# Designing an antibody Fv against a Bowmanella denitrificans NIPSNAP protein

The target is a NIPSNAP family protein from Bowmanella denitrificans.

Target sequence: MTITCFIRYRLDPAKLDSFRLYAQNWAQIIPACGGQLVGYFLPYEGCNVEGFGLISFASLAEYEAYRQRLKQDPAAKQNFKFAQQEGFILAEYRTFLEAEAQSYLSLVSAGQANDCRHL

Starting Fv, numbered sequentially along each chain: VH: EVQLVESGPSLVKPSQTLSLTCSVTGDSITSGYWNWIRKFPGNKLEFMGYINPFGYTYYKPSLKSRISITRDTSKNQYFLQLNSVTAEDTATYYCARTAIDLIGTVTITSYWGQGTSVTVSS VL: DIQMTQTTSSLSASLGDGITISCRASQDIDDFLNWYQQKPDGTVKLLIYYADNLQSGVPSRFSGSGSGTDYSLTISNLEQEDIATYFCQQFYTALRTFGGGTKLEIK

Predicted complex (target, then binder):
Amino acid sequence: MTITCFIRYRLDPAKLDSFRLYAQNWAQIIPACGGQLVGYFLPYEGCNVEGFGLISFASLAEYEAYRQRLKQDPAAKQNFKFAQQEGFILAEYRTFLEAEAQSYLSLVSAGQANDCRHL
Amino acid sequence: EVQLVESGPSLVKPSQTLSLTCSVTGDSITSGYWNWIRKFPGNKLEFMGYINPFGYTYYKPSLKSRISITRDTSKNQYFLQLNSVTAEDTATYYCARTAIDLIGTVTITSYWGQGTSVTVSS
Amino acid sequence: DIQMTQTTSSLSASLGDGITISCRASQDIDDFLNWYQQKPDGTVKLLIYYADNLQSGVPSRFSGSGSGTDYSLTISNLEQEDIATYFCQQFYTALRTFGGGTKLEIK
């Protein structure tokens, strides 16, 4: 069973470059702390104030262990402080979702997807 | 290797604007945080402000009404302007780089200029 | 503003001694603290970052310790080159603040 932590960020639209750096830092830190990072997603078209982070775990127990590792990890503490000091995150909302197994695609297999020319 | 060199006048009259330049070699000024720090007579250090990789600035609140930090990325330089100076602004002024490490190690100030002495007097 | 206090403004010690320099923050800064060395010629060098991490190229006789509000820099086996003023600096807030400095002299 895959549980996905779905994080929605309300962002300062003048500081999206800072949020991009924040997300890049998480790409290194989250896997090192035991989270399966699905991805970070920045505003592109339409709404310019929402970003997302999706991190998957095998269970809520593994999520709690991951949180404890984050609290002690120097790089994670610094990335949180960077966000606090620069002020690009205005609000943060978390929802824990069950990943539907047949629709959940691994990024590792994305380059091996079948050709869609027969559509 | 990153090197920072401060330049500007060594004497400024009261009420005038102090203008300093930091010339950077060995890295782009879009790659980190670029600070201004000053040392007063009596050896007290004061952080004045920074410009971040994206051109956003932060200023010490007590200086905010009279400080400006800007950059020219084509010349790889950044600048301090301090308006309405008094004798209390007499100090050695340093430019300094704070690195941001991709693995999340942020805010390490590892490169400082030599400093430039500025006296404010008539 | 977070005030950083170094209560000892100067120290005298002999070559080969060990010394400890104290720094206190006006609030918990969660190890967001650096130590700098300023030589008599004015050059500034980072020694210790994030309370207890030794900067690359700094001799292992330098060490940092502490937590919360109370931090220390220890220099063992003092050498002539260690004559300098030592500053703590917090980076817990965007407004960085420095301690008043501790000048080290060798007898």

All structures and binding outcomes here come from prediction, and none has been measured.

## Light CDR3 and heavy CDR2

The first mutant combines light A94S and light R96F. In the starting design, which serves as the parent, light Ala94 rests against target Gln85 and light Arg96 donates a hydrogen bond to the same glutamine. The pair is predicted to weaken binding, and the parent stays. The mutant has no reliable placement on the target, so its contacts are unknown. Phenylalanine cannot replace the arginine's hydrogen bond, which is a plausible cause, but the serine may contribute too.

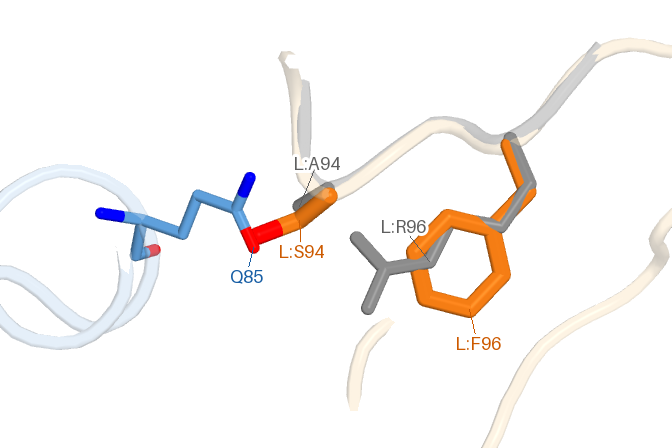
Light A94S and R96F are overlaid on the parent's pose near target Gln85, with old side chains in gray, new ones in orange and target residues in blue. Here and below, any dashes link polar atoms that lie close in one sampled model; the description keeps to bonds found in a majority of the models.

Heavy F54G removes a ring that lies against target Asp17 and Ser18, on a helix near the start of the chain. This mutant scores below the parent and is dropped. No dependable pose emerges. Glycine leaves nothing to cover the helix surface and makes the loop more flexible, and either effect could account for the loss.

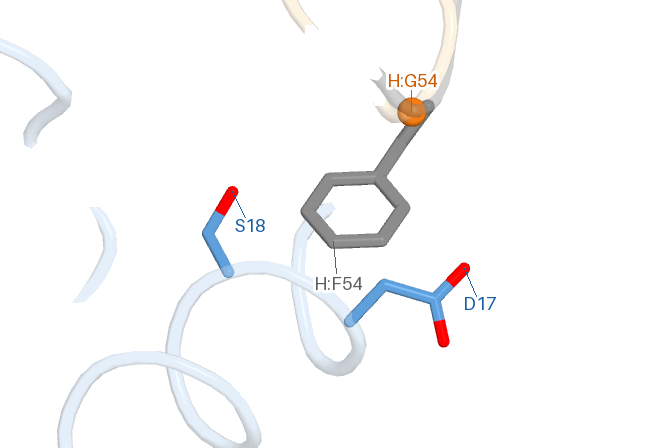
Heavy F54G is overlaid on the parent's pose beside target Asp17 and Ser18.

Light Y92D replaces a tyrosine that leans on target Lys81 while its backbone hydrogen-bonds to target Gln85. Predicted binding is improved, and this mutant becomes the parent. Light Asp92 forms a salt bridge with Lys81, keeps the backbone bond to Gln85 and adds a backbone bond to Lys81. Elsewhere, heavy Leu102 comes into contact with target Gln78. The exposed lysine appears to be better served by an opposite charge than by a ring against its side.

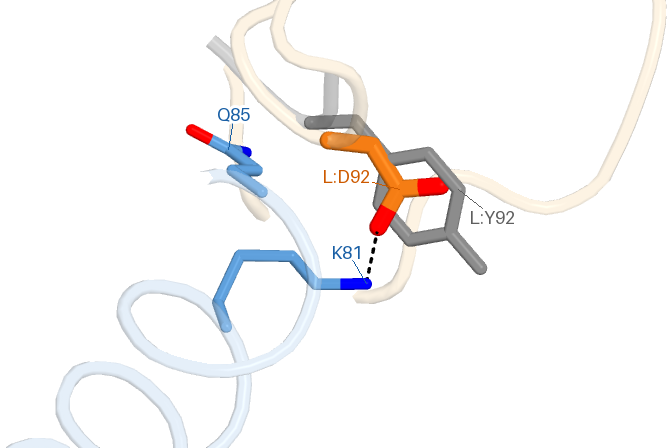
Light Y92D is shown with target Lys81 and Gln85.

Heavy Y56K and light D92N come as a pair. Heavy Tyr56, in CDR2, hydrogen-bonds to the backbone of target Ala14 and sits against target Lys15. Light Asp92 holds the salt bridge to target Lys81 and the backbone bonds just described. The combination is computed to be strongly unfavorable and is discarded. Its position on the target is uncertain. Asparagine gives up the charge that pairs with Lys81, and the new lysine may be repelled by Lys15, but the two effects cannot be separated here.

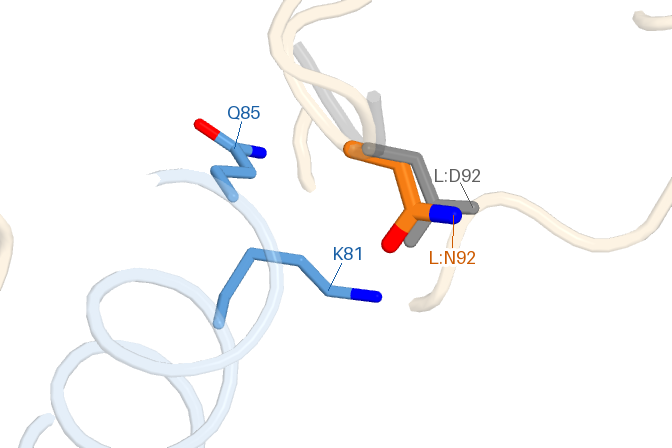
Light D92N is overlaid on the parent's pose with target Lys81 and Gln85.

Heavy F54G is now made in the parent carrying light Asp92, where the phenylalanine touches target Leu21 as well as Asp17 and Ser18. The mutation is predicted to impair binding severely and is not kept. Again the Fv finds no settled position. The salt bridge on the light chain apparently cannot make up for the missing ring.

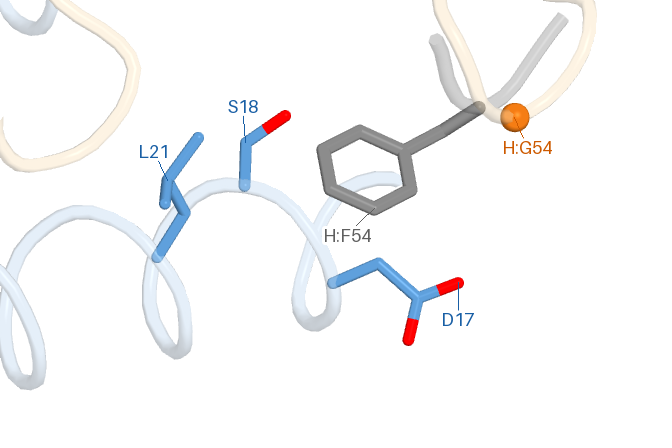
Heavy F54G is overlaid on the parent's pose with target Asp17, Ser18 and Leu21.

## Light CDR1 and CDR3 along the Lys77 to Gln85 helix

Light F91G alters a CDR3 residue whose contact with the target is a backbone hydrogen bond to Gln85. The mutant scores far below the parent and is set aside. No trustworthy complex is predicted, even though glycine has the backbone atoms needed for that bond. The ring probably works indirectly, supporting the loop so that its backbone faces the glutamine.

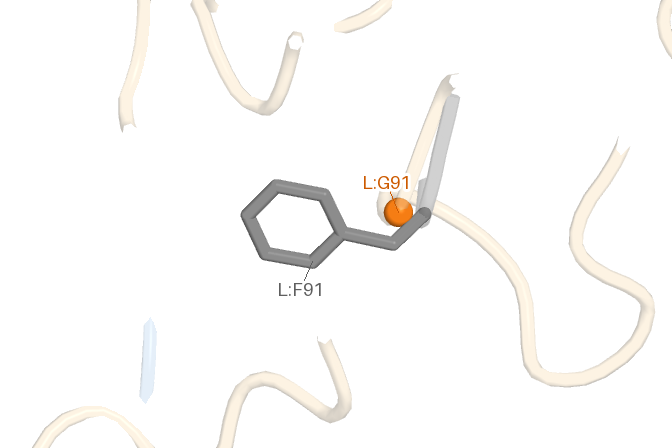
Light F91G is overlaid on the parent's pose, with no target residue close enough to draw.

In CDR1, light F32D swaps a ring lying across target Lys77, Gln78 and Lys81 for a carboxylate. Predicted binding is sharply reduced, so the phenylalanine stays. The mutant cannot be placed with confidence. An acid between two lysines looks attractive, especially after Y92D, but this position seems to need a broad surface against the hydrocarbon stems of those side chains. Aspartate could also crowd negative charge near light Asp30 and Asp92.

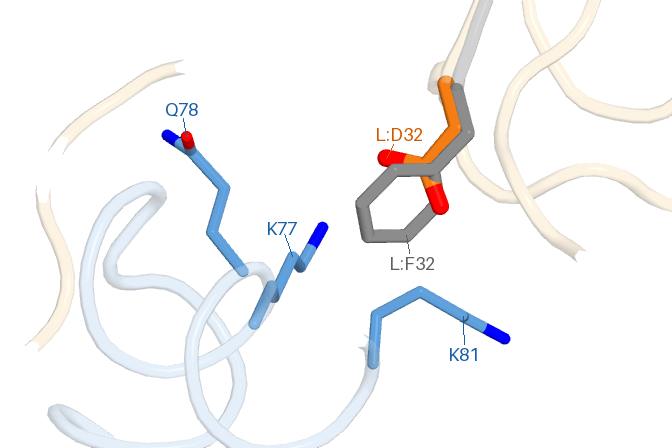
Light F32D is overlaid on the parent's pose with target Lys77, Gln78 and Lys81.

Light A94V enlarges the small CDR3 side chain that touches target Gln85. This is predicted to weaken binding greatly, and the alanine is retained. The modelled complex is too uncertain to assign contacts. A branched side chain may not fit so close to the glutamine, or may distort the loop that binds it. The earlier serine mutant is compatible with a preference for alanine, although it also lacked light Arg96.

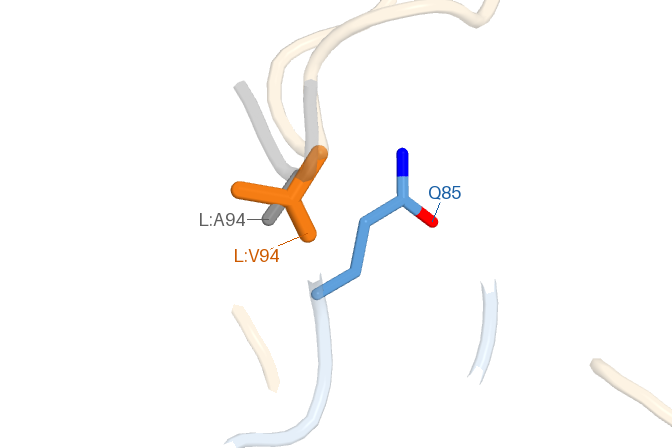
Light A94V is shown beside target Gln85.

Light F91S puts serine in place of the phenylalanine whose backbone bonds to target Gln85. The mutation is computed to be unfavorable, though less so than glycine, and the parent is unchanged. The backbone bond survives, and heavy Ile100 gains a contact with target Gln78. However, light Asp30 loses its salt bridge to target Lys77, heavy Tyr56 leaves target Lys15, and heavy Leu102 leaves target Asn25. Such scattered changes suggest that the ring helps position the loops of both chains, a job neither small replacement can do.

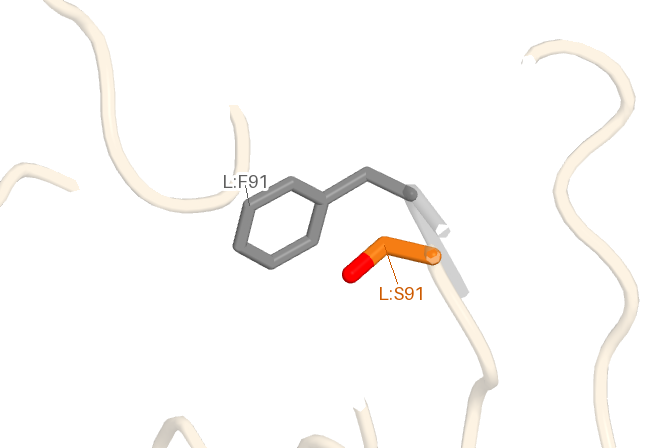
Light F91S is shown, with no target residue near enough to appear.

Light F32L substitutes an aliphatic side chain for the ring that spans target Lys77, Gln78 and Lys81. The result scores well below the parent, a large drop, and is not carried forward. As with aspartate, there is no reliable pose. Hydrophobicity alone therefore seems insufficient, and the size or flat face of phenylalanine is probably what suits this patch.

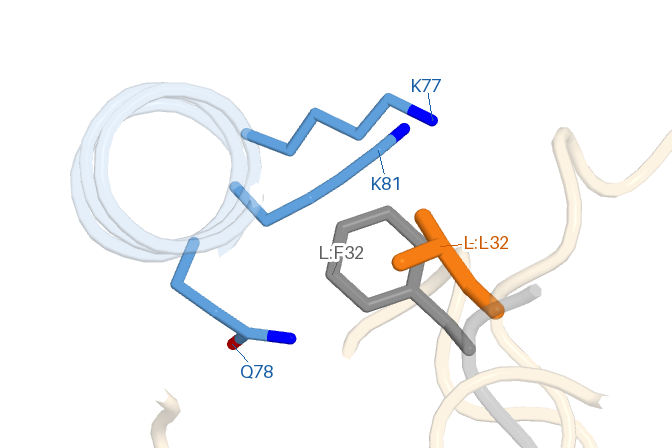
Light F32L is shown with target Lys77, Gln78 and Lys81.

## Heavy CDR3 and CDR2

Heavy L102I moves the branch point of a CDR3 side chain that nestles against target Asn25, Gln78 and Phe82. Predicted binding is essentially unchanged, and the parent keeps its leucine. Isoleucine still meets Asn25 and Gln78 but no longer reaches Phe82, while heavy Ile100 picks up a contact with Gln78. The loss and gain may offset each other, and the site seems to tolerate either shape.

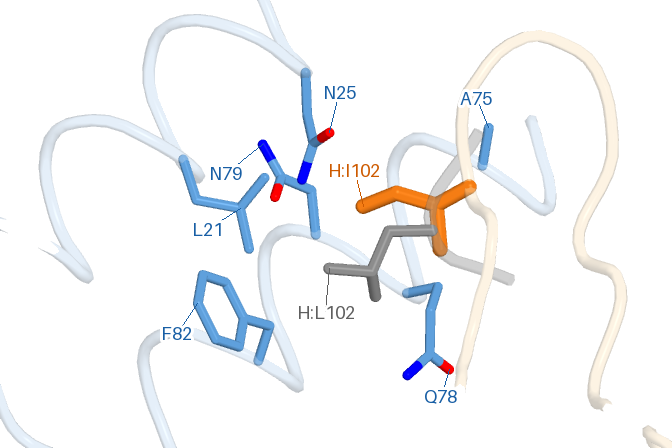
Heavy L102I is shown among target Leu21, Asn25, Ala75, Gln78, Asn79 and Phe82.

Heavy Y56N and heavy I103T together introduce smaller polar side chains. In the parent, Tyr56 bonds to the backbone of target Ala14 and rests on target Lys15, while Ile103 in CDR3 lies against target Asn25 and Ile29. The pair is predicted to strengthen binding, and both mutations pass into the new parent. Heavy Asn56 only grazes Ala14 and Lys15, and heavy Thr103 scarcely reaches Asn25. These thinner contacts do not explain the gain, and neither mutation can be credited alone. The old contacts are evidently dispensable, at least in this combination.

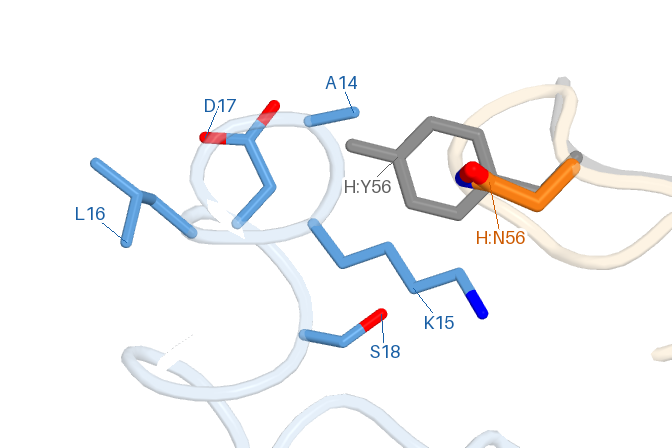
Heavy Y56N is shown with target Ala14, Lys15, Leu16, Asp17 and Ser18.

Heavy F54G returns in this background, where the ring still covers target Asp17, Ser18 and Leu21. Predicted binding is greatly reduced, and the mutant is rejected. It once more lacks a credible pose. The same direction of change in each parent argues that Phe54 is an anchor, unlike the nearby tyrosine that has just been replaced.

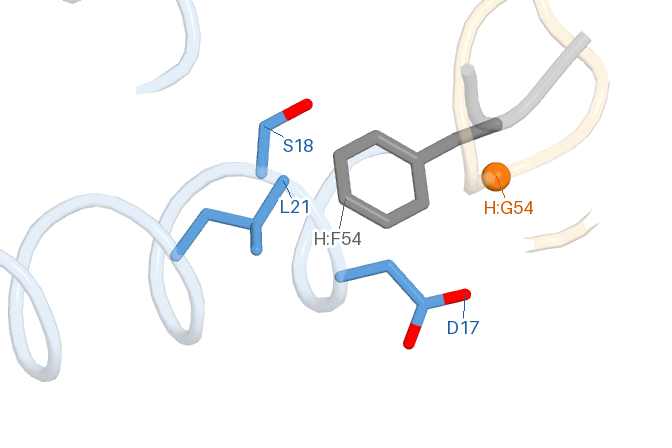
Heavy F54G is shown with target Asp17, Ser18 and Leu21.

## Light CDR2

Light N53R lengthens a residue that has no consistent contact with the target and gives it a positive charge. The mutation is predicted to improve binding by a large margin and is kept. Light Arg53 lies against target Pro74, and heavy Val106 gains a contact with target Ala75. No salt bridge appears for the arginine, so the benefit may come from its reach, which lets it cover the proline and perhaps helps seat the heavy CDR3 alongside.

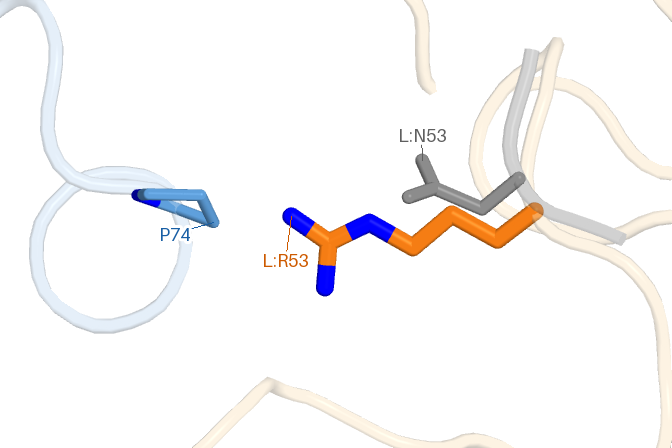
Light N53R is shown beside target Pro74.

## The resulting design

The best design carries light Y92D and N53R with heavy Y56N and I103T. It scores far above the starting Fv, and its interface is predicted with confidence.

Final sequence: VH: EVQLVESGPSLVKPSQTLSLTCSVTGDSITSGYWNWIRKFPGNKLEFMGYINPFGNTYYKPSLKSRISITRDTSKNQYFLQLNSVTAEDTATYYCARTAIDLTGTVTITSYWGQGTSVTVSS VL: DIQMTQTTSSLSASLGDGITISCRASQDIDDFLNWYQQKPDGTVKLLIYYADRLQSGVPSRFSGSGSGTDYSLTISNLEQEDIATYFCQQFDTALRTFGGGTKLEIK

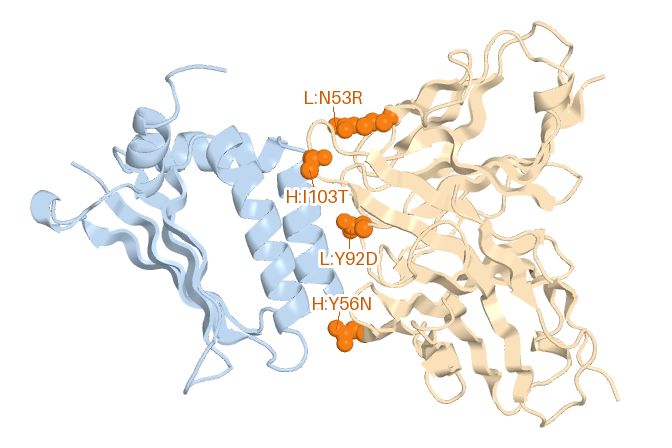
The whole final complex is shown with the target in pale blue, the binder in pale orange and side chains that differ from the start as orange spheres.

## What the target wants from a binder

The predictions favor a binder that follows the helical stretch from target Pro74 to Glu86 while also gripping the helix bearing Asp17, Ser18 and Leu21. That second patch calls for a substantial side chain such as heavy Phe54. On the first, target Lys77 and Lys81 suit an aromatic ring across their stems, light Phe32, with acids at light Asp30 and Asp92 to meet their charges. Target Pro74 is best covered by a long side chain such as light Arg53.

Target Gln85 takes hydrogen bonds from light Arg96 and the backbone of light Phe91 and Asp92, with a small alanine at light 94. Target Glu86 is hydrogen-bonded by heavy Tyr33, Tyr50 and Asn52, none of which is varied here. Heavy Ile100, Leu102 and Val106 provide aliphatic packing around target Asn25, Pro74, Ala75, Gln78 and Asn79, and isoleucine scores about as well as leucine at 102. Smaller polar residues at heavy 56 and 103 are favored as a pair.

The predictions argue against glycine at heavy 54, glycine or serine at light 91, aspartate or leucine at light 32, and valine at light 94. Light A94S with R96F, and heavy Y56K with light D92N, are also computed to be unfavorable, though only as combinations.